Client: The target is a core-binding (CB) domain-containing protein from Lactococcus.

Target sequence: MASKTYRQSKRTGKWSLEIRQNNKKIFYQGGFENKEKAERIAFEIFEKLDLRDDLQPKNLGIKGADITNESLISDITSLWVSEYIKDKKRSTINNYKQIERLAKEYFNIPVKNLTKDEFEARIQEVKKAGITPAITIKLRSTINRTLKYFDLK

Starting minibinder: SLRAELEAKALNMLDNMLFGGENGDLSSVPEETVMDYEDEVVDLMNAGDYEGAIAKLQELAEEGMTPEEAEEYRASQQ

A model of the two together, with the target as the first chain:
């Protein structure tokens, strides 16, 4: 899987291109006068190397045909996690299994019912239950990513 | 204690990078890359390796920077 990133220097206004494959930098070039020139080079590299773009949520292999704002946050979190952890090390899998349990206990509500205030209130309940700060942060980021991947709220 | 200070720093850095600043700080970083760093940082913090977690978070911050900005950032960390 490959990705491309464009950045603009605040000092010079010039653009840079970074291409990663399997989380390794395989190309870097700065000094582009504009983003279009960097995009053209990226296109040529992707064509030459037959790379696939993985910047879209669908590139993770998640099929969400029946996912809507009526879906429970806990259910869609479990769906996302089940696909994400397939190739991860055991410690990462264990952390996400804990995240699934926490989502079921504290976020077993429809997506449409999750306001910003409700989200924060439920996070505070998780903290009061003695969950470590690192896992609490991970829970929050995981739910945010799940919502983003299914294009909800 | 030093250990408690390192833990607090690691937590503050992680929280700020994911939630406290702007998505703009990491908006140019591929989501897969952010997730890999986050997964590793959480493992390091769970193992009590707060220095390792801080180092990984500094690396993640640089992923969102131009090479010029990253050089200035590294210099400021001395």
């Amino acid at each position: 899987m490959a990705s491309k990133t464009y950045r603009q220097s605040k000092r010079t206004g010039k653009w840079s291109l970074e291409i990663r494959q399997n989380n390794k930098k395989i190309f870097y070039q700065g000094g582009f006068e504009n983003k279009e020139k960097a995009e053209r080079i990226a296109f040529e590299i992707f064509e030459k190397l037959d790379l696939r773009d993985d910047l879209q949520p669908k590139n993770l292999g998640i099929k969400g045909a029946d996912i809507t704002n009526e879906s429970l946050i806990s259910d869609i979190t479990s769906l996302w996690v089940s696909e994400y952890i397939k190739d991860k090390k055991r410690s990462t899998i264990n952390n996400y299994k804990q995240i699934e349990r926490l989502a079921k206990e504290y976020f077993n509500i429809p997506v449409k019912n999750l306001t910003k205030d409700e989200f924060e209130a439920r996070i505070q309940e998780v903290k009061k239950a003695g969950i470590t700060p690192a896992i609490t942060i991970k829970l929050r980021s995981t739910i945010n990513r799940t919502l983003k991947y299914f294009d909800l709220k | 204690s030093l250990r408690a200070e390192l833990e607090a720093k690691a937590l503050n850095m992680l929280d700020n990078m994911l939630f406290g600043g702007e998505n703009g700080d990491l908006s140019s970083v591929p989501e897969e890359t952010v997730m890999d760093y986050e997964d590793e940082v959480v493992d390091l913090m769970n193992a009590g390796d707060y220095e390792g977690a801080i180092a990984k978070l500094q690396e993640l911050a640089e992923e969102g920077m131009t090479p010029e900005e990253a050089e200035e950032y590294r210099a400021s960390q001395q």

Consultant: Every structure and binding effect I describe is a computer prediction, not a laboratory measurement.

Client: What does L14A+G64A do to the binder?

Consultant: It is predicted to impair binding. Leu14, in the first helix, rests against target Ile137, which the shorter alanine only grazes. Position 64 loses a faint contact with target Arg7. Reduced hydrophobic contact is a plausible cause, though either edit could contribute. The starting design remains the parent.

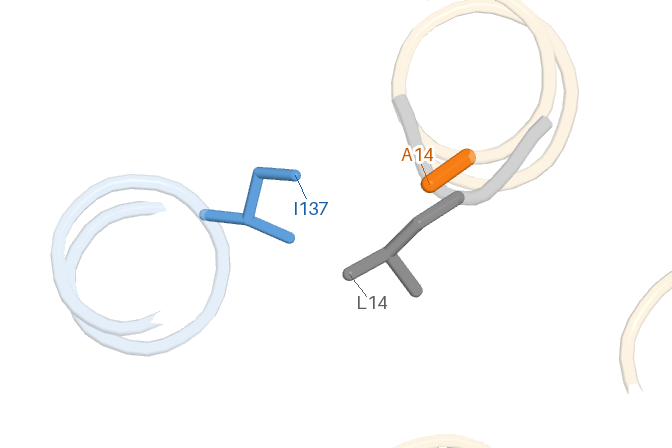
L14A beside target Ile137, with the old side chain gray, the new one orange and target residues blue. These views use one predicted model apiece and draw its polar contacts as dashes; the text counts only contacts that most of the models share.

Client: What about E38D+E40D, in the second helix?

Consultant: This variant is predicted to impair binding severely, and no reliable bound arrangement emerges. In the parent, Glu38 forms salt bridges with target Lys138 and Arg145 and a hydrogen bond with Ser141, while Glu40 pairs with target Lys89. Aspartate keeps the charge but is one carbon shorter, so reach may matter.

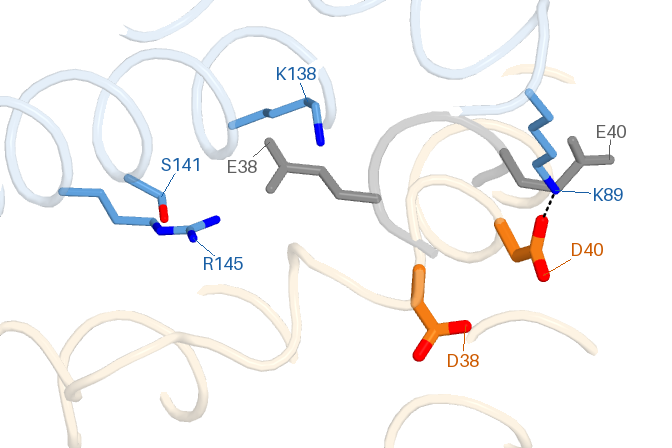
E38D+E40D with target Lys89, Lys138, Ser141 and Arg145.

Client: And F19Y+D43N?

Consultant: Predicted binding is essentially unchanged, so the parent stays. Phe19 lies against target Ile137, Arg140 and Ser141; tyrosine keeps the Arg140 contact and hydrogen-bonds to the backbone of the other two. Asn43 gives up aspartate's salt bridge to target Lys89, keeps hydrogen bonds to Ser91 and Asn95, and adds Thr92. These trades may balance out.

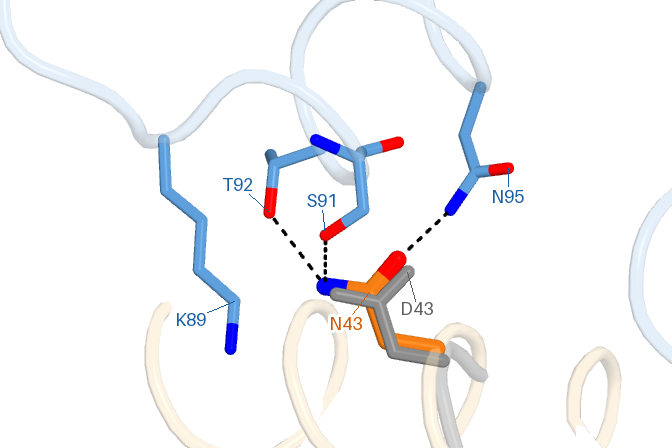
D43N with target Lys89, Ser91, Thr92 and Asn95.

Client: How does D39L+E63D fare?

Consultant: The pair is predicted to impair binding. Asp39, in the second helix, hydrogen-bonds to target Tyr84 and Tyr96 and pairs with Lys138. Leucine can do neither and instead leans on target Asn95. In the third helix, Asp63 keeps the salt bridge to target Arg20 and adds Lys25, so I suspect the loss at 39 matters more.

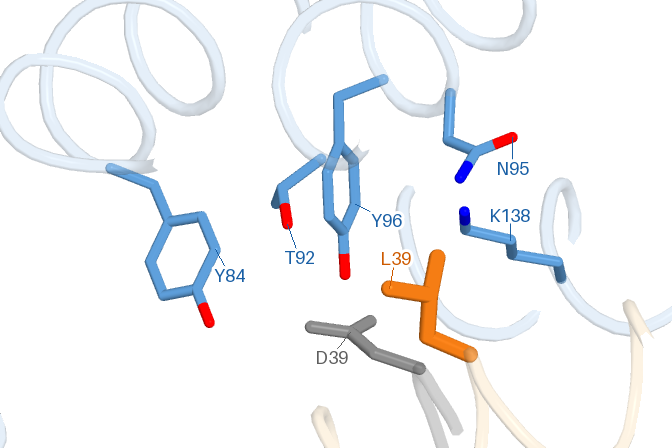
D39L with target Tyr84, Thr92, Asn95, Tyr96 and Lys138.

Client: What happens with E31I+E69L?

Consultant: These edits are predicted to impair binding, and the binder shifts position. Glu31, at the start of the second helix, forms salt bridges with target Arg145 and Lys148, whereas isoleucine merely brushes Arg145. Position 69 has little contact to lose. That basic patch probably prefers an acidic partner.

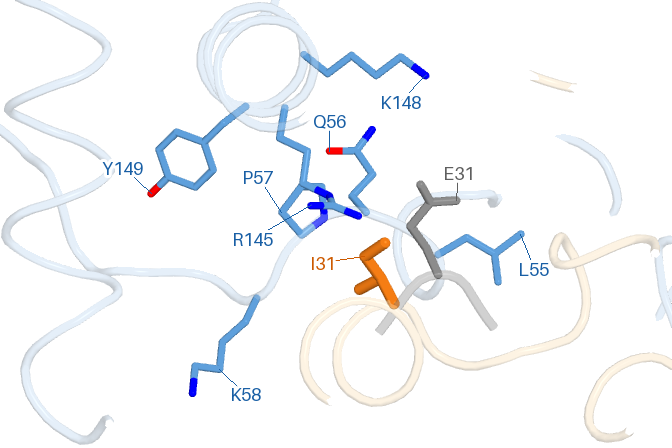
E31I with target Leu55, Gln56, Pro57, Lys58, Arg145, Lys148 and Tyr149.

Client: Where does E32M+D39H land?

Consultant: Far below the parent: it is predicted to impair binding sharply, with no dependable docking. Methionine would remove the repulsion between Glu32 and target Asp54. Histidine, however, puts a bulky ring without negative charge where Asp39 meets the target's tyrosines and Lys138, which seems the likelier problem.

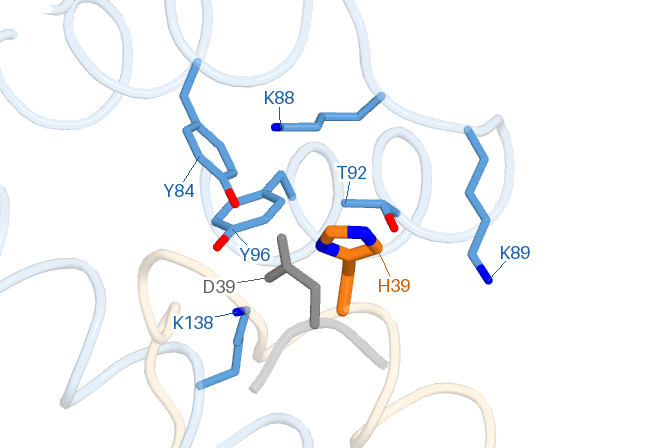
D39H, with the variant laid onto the parent's pose, near target Tyr84, Lys88, Lys89, Thr92, Tyr96 and Lys138.

Client: And L18F+E38D?

Consultant: A large impairment of binding is predicted, and the binder's placement is uncertain. Leu18, in the first helix, only skims target Ile137, Ser141 and Arg145, and phenylalanine might crowd that area. E38D has now appeared with different partners and the same result, which suggests that Glu38 needs its full length.

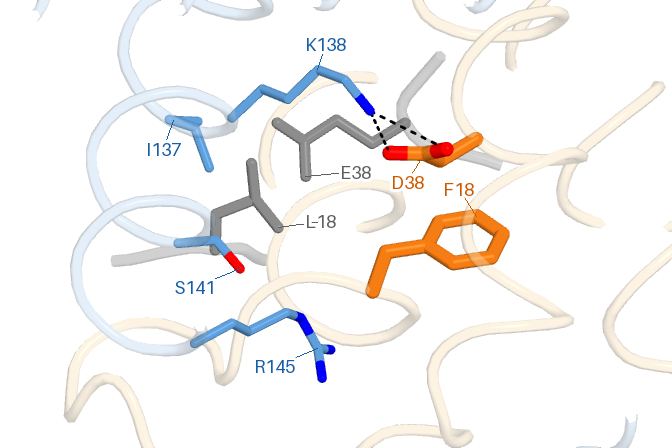
L18F+E38D with target Ile137, Lys138, Ser141 and Arg145.

Client: What do you make of M45R+P67E?

Consultant: It is predicted to impair binding heavily, leaving no trustworthy complex. In the parent, Met45 in the second helix covers target Ala134, and Pro67 in the fourth sits against target Tyr28. Both edits put charge at a nonpolar contact, and either could be responsible.

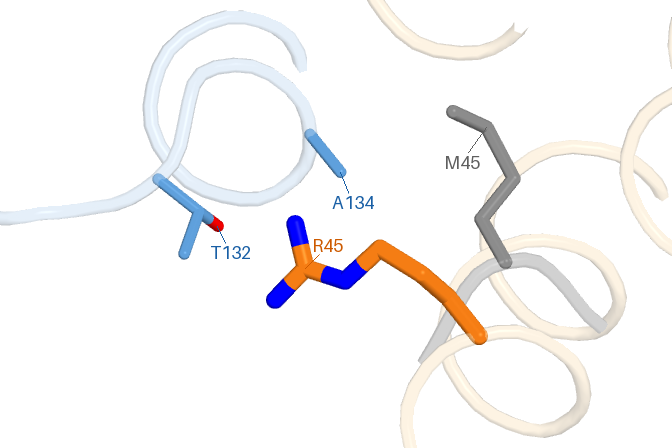
M45R with target Thr132 and Ala134.

Client: How about D36E+D43N?

Consultant: This variant is predicted to improve binding and becomes the parent. Glu36, in the second helix, keeps the hydrogen bond to target Asn23 but loses the salt bridge to Lys88. Asn43 again trades target Lys89 for hydrogen bonding across Ser91, Thr92 and Asn95, a polar patch suited to an amide. Since D43N with F19Y makes no difference, neither edit can take sole credit, and the contacts do not fully explain the gain.

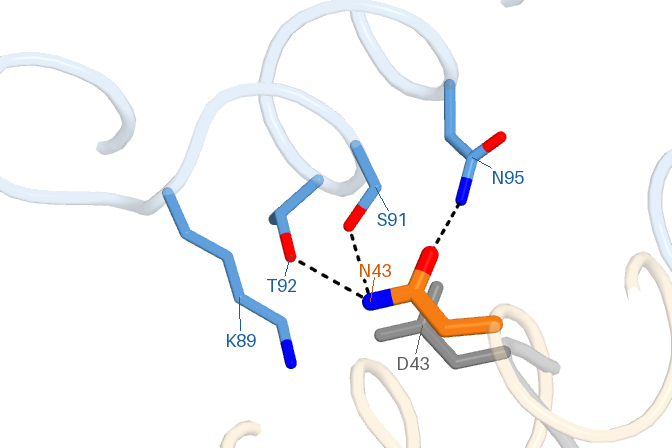
D43N with target Lys89, Ser91, Thr92 and Asn95.

Client: What does D39V+N46S do to that parent?

Consultant: It is predicted to impair binding. Val39 touches target Thr92, Asn95 and Tyr96 but cannot reproduce aspartate's hydrogen bonds or salt bridge. Ser46, shorter than asparagine, loses the hydrogen bond to target Asn95. Nonpolar contact appears a poor substitute for these polar links.

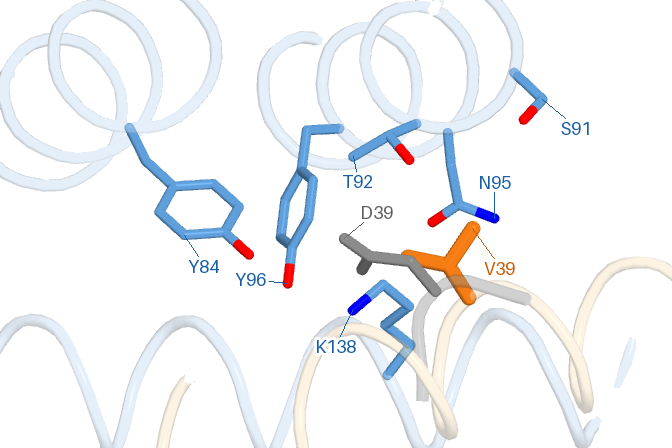
D39V with target Tyr84, Ser91, Thr92, Asn95, Tyr96 and Lys138.

Client: And L18D+E38M?

Consultant: Together they are predicted to impair binding drastically, with no credible binding geometry. Methionine has length but lacks the carboxylate that Glu38 offers target Lys138, Ser141 and Arg145. Asp18 also brings charge near target Ile137. Alongside the E38D variants, this suggests that position 38 needs both reach and charge.

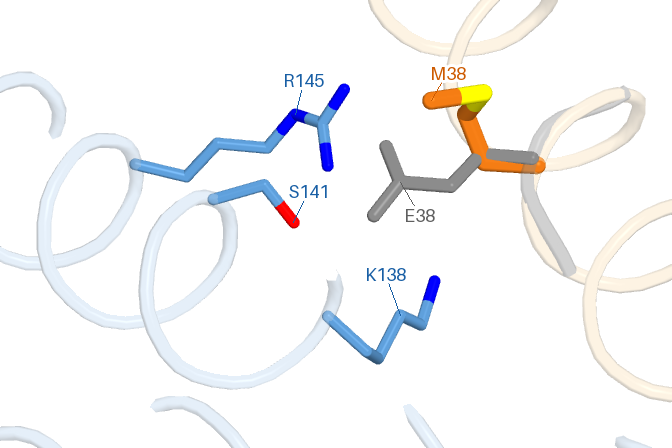
E38M, with the variant laid onto the parent's pose, near target Lys138, Ser141 and Arg145.

Client: What is the outcome for D15N+N43M?

Consultant: The variant is predicted to impair binding. Position 15, in the first helix, grazes target Ile137 either way. Met43 still touches target Ser91 but loses asparagine's hydrogen bonds, and the link from binder Asn46 to target Asn95 also disappears. This patch seems to want a polar partner.

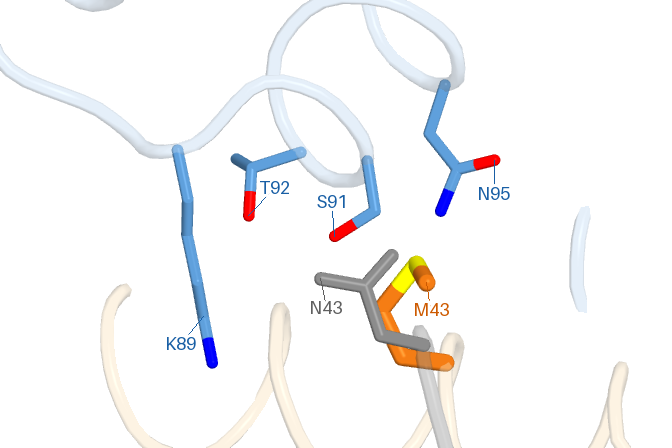
N43M with target Lys89, Ser91, Thr92 and Asn95.

Client: How does T33I+M45L compare?

Consultant: It is predicted to improve binding, so both edits carry forward. Ile33, early in the second helix, replaces threonine's hydrogen bond to target Asn23 with close packing against that residue. Leu45 covers target Ala134 as methionine does, with a less flexible side chain. A snugger fit may explain the gain, but the edits' shares are unknown.

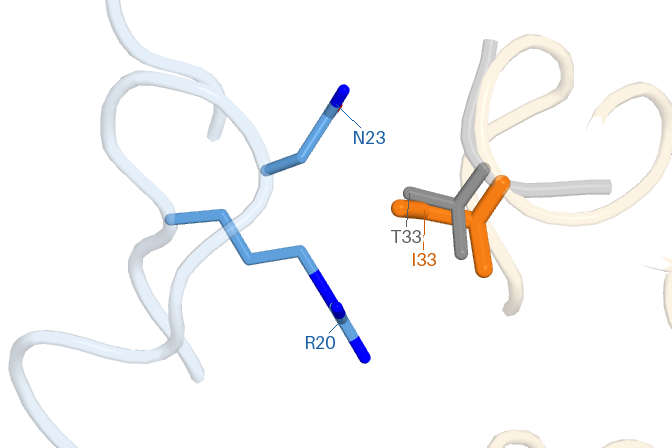
T33I with target Arg20 and Asn23.

Client: What about D15E+M35A?

Consultant: Predicted binding hardly moves, and the parent stays. Met35, in the second helix, touches target Trp80, Tyr84 and Arg145; alanine keeps all but Trp80. Glu15 lightly contacts target Ile137 and now Arg140, while binder Glu36 gains a salt bridge to target Lys88. The Trp80 contact may be dispensable, or its loss offset.

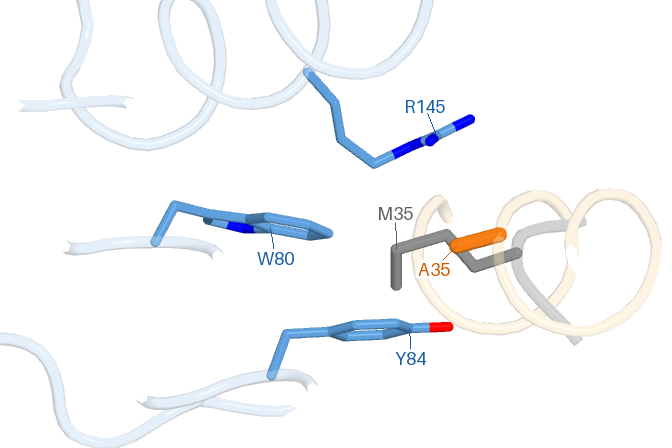
M35A with target Trp80, Tyr84 and Arg145.

Client: And P30Q+I33L?

Consultant: These edits are predicted to impair binding greatly. Pro30, in the loop before the second helix, rests on target Arg20, and Ile33 on target Asn23. Neither replacement holds a lasting contact. The binder shifts, and its Asp39 loses the hydrogen bond to target Tyr84. Proline's rigidity or isoleucine's shape may help seat this region.

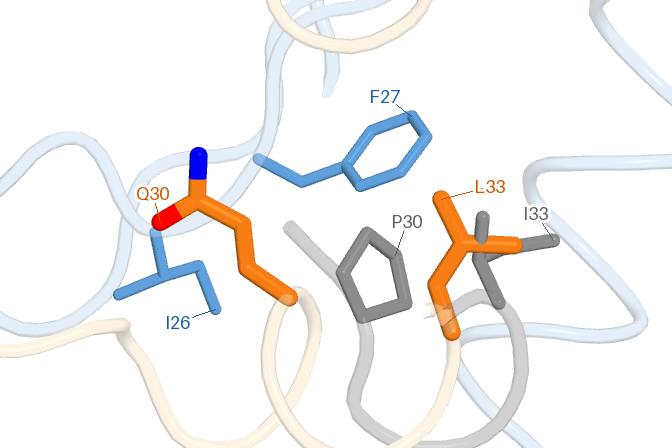
P30Q+I33L, with the old binder laid onto the new pose, near target Ile26 and Phe27.

Client: What does L11S+V34A give?

Consultant: It is predicted to impair binding. Leu11, in the first helix, lies against target Pro133 and Ala134, while the small, polar serine only brushes Pro133 and Ile137. Position 34 has marginal contact with target Arg145 either way, so lost hydrophobic cover at 11 is the likelier cause.

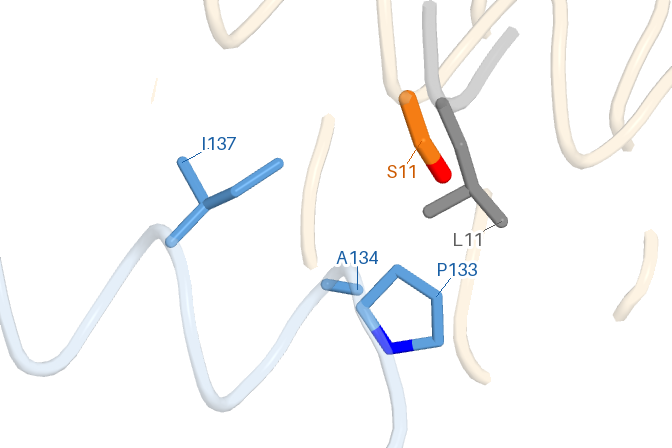
L11S with target Pro133, Ala134 and Ile137.

Client: Which design comes out best overall?

Consultant: The one carrying T33I+D36E+D43N+M45L, which is predicted to improve binding over the start and has a confidently modelled interface.

Final sequence: SLRAELEAKALNMLDNMLFGGENGDLSSVPEEIVMEYEDEVVNLLNAGDYEGAIAKLQELAEEGMTPEEAEEYRASQQ

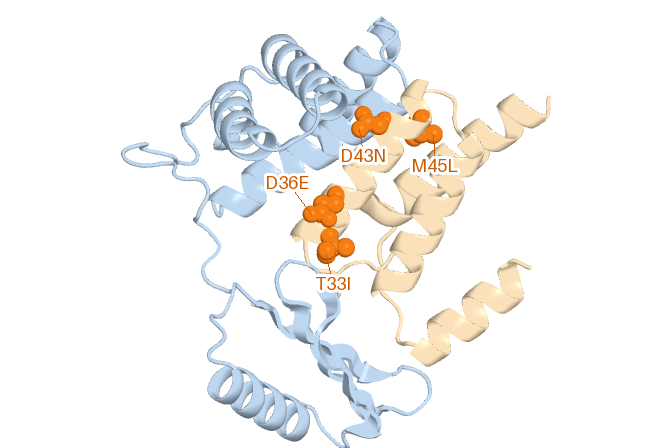
The final complex, with the target pale blue, the binder pale orange and side chains that differ from the start as orange spheres.

Client: So what does this target want from a binder?

Consultant: Because the edits come in pairs, each preference is an inference. The predictions favor an acidic second helix, with Glu38 reaching target Lys138, Ser141 and Arg145, and Asp39 engaging target Tyr84, Tyr96 and Lys138. Binder Glu31 and Glu40 add salt bridges to target Arg145 and Lys89. Asparagines at 43 and 46 suit the polar patch around target Asn95.

They also favor hydrophobic cover from Leu11, Leu14 and Leu45 over target Pro133, Ala134 and Ile137, with an aromatic ring at 19. Binder Pro30, Ile33 and Pro67 fit against target Arg20, Asn23 and Tyr28 respectively. Position 35 appears more forgiving, and Glu36 makes no steady contact in the final model.

The predictions argue against shortening or neutralizing Glu38, replacing Asp39, putting nonpolar side chains at 31 or 43, shrinking the first helix's contact leucines, changing Pro30 and Ile33 together, or adding charge at 45 and 67.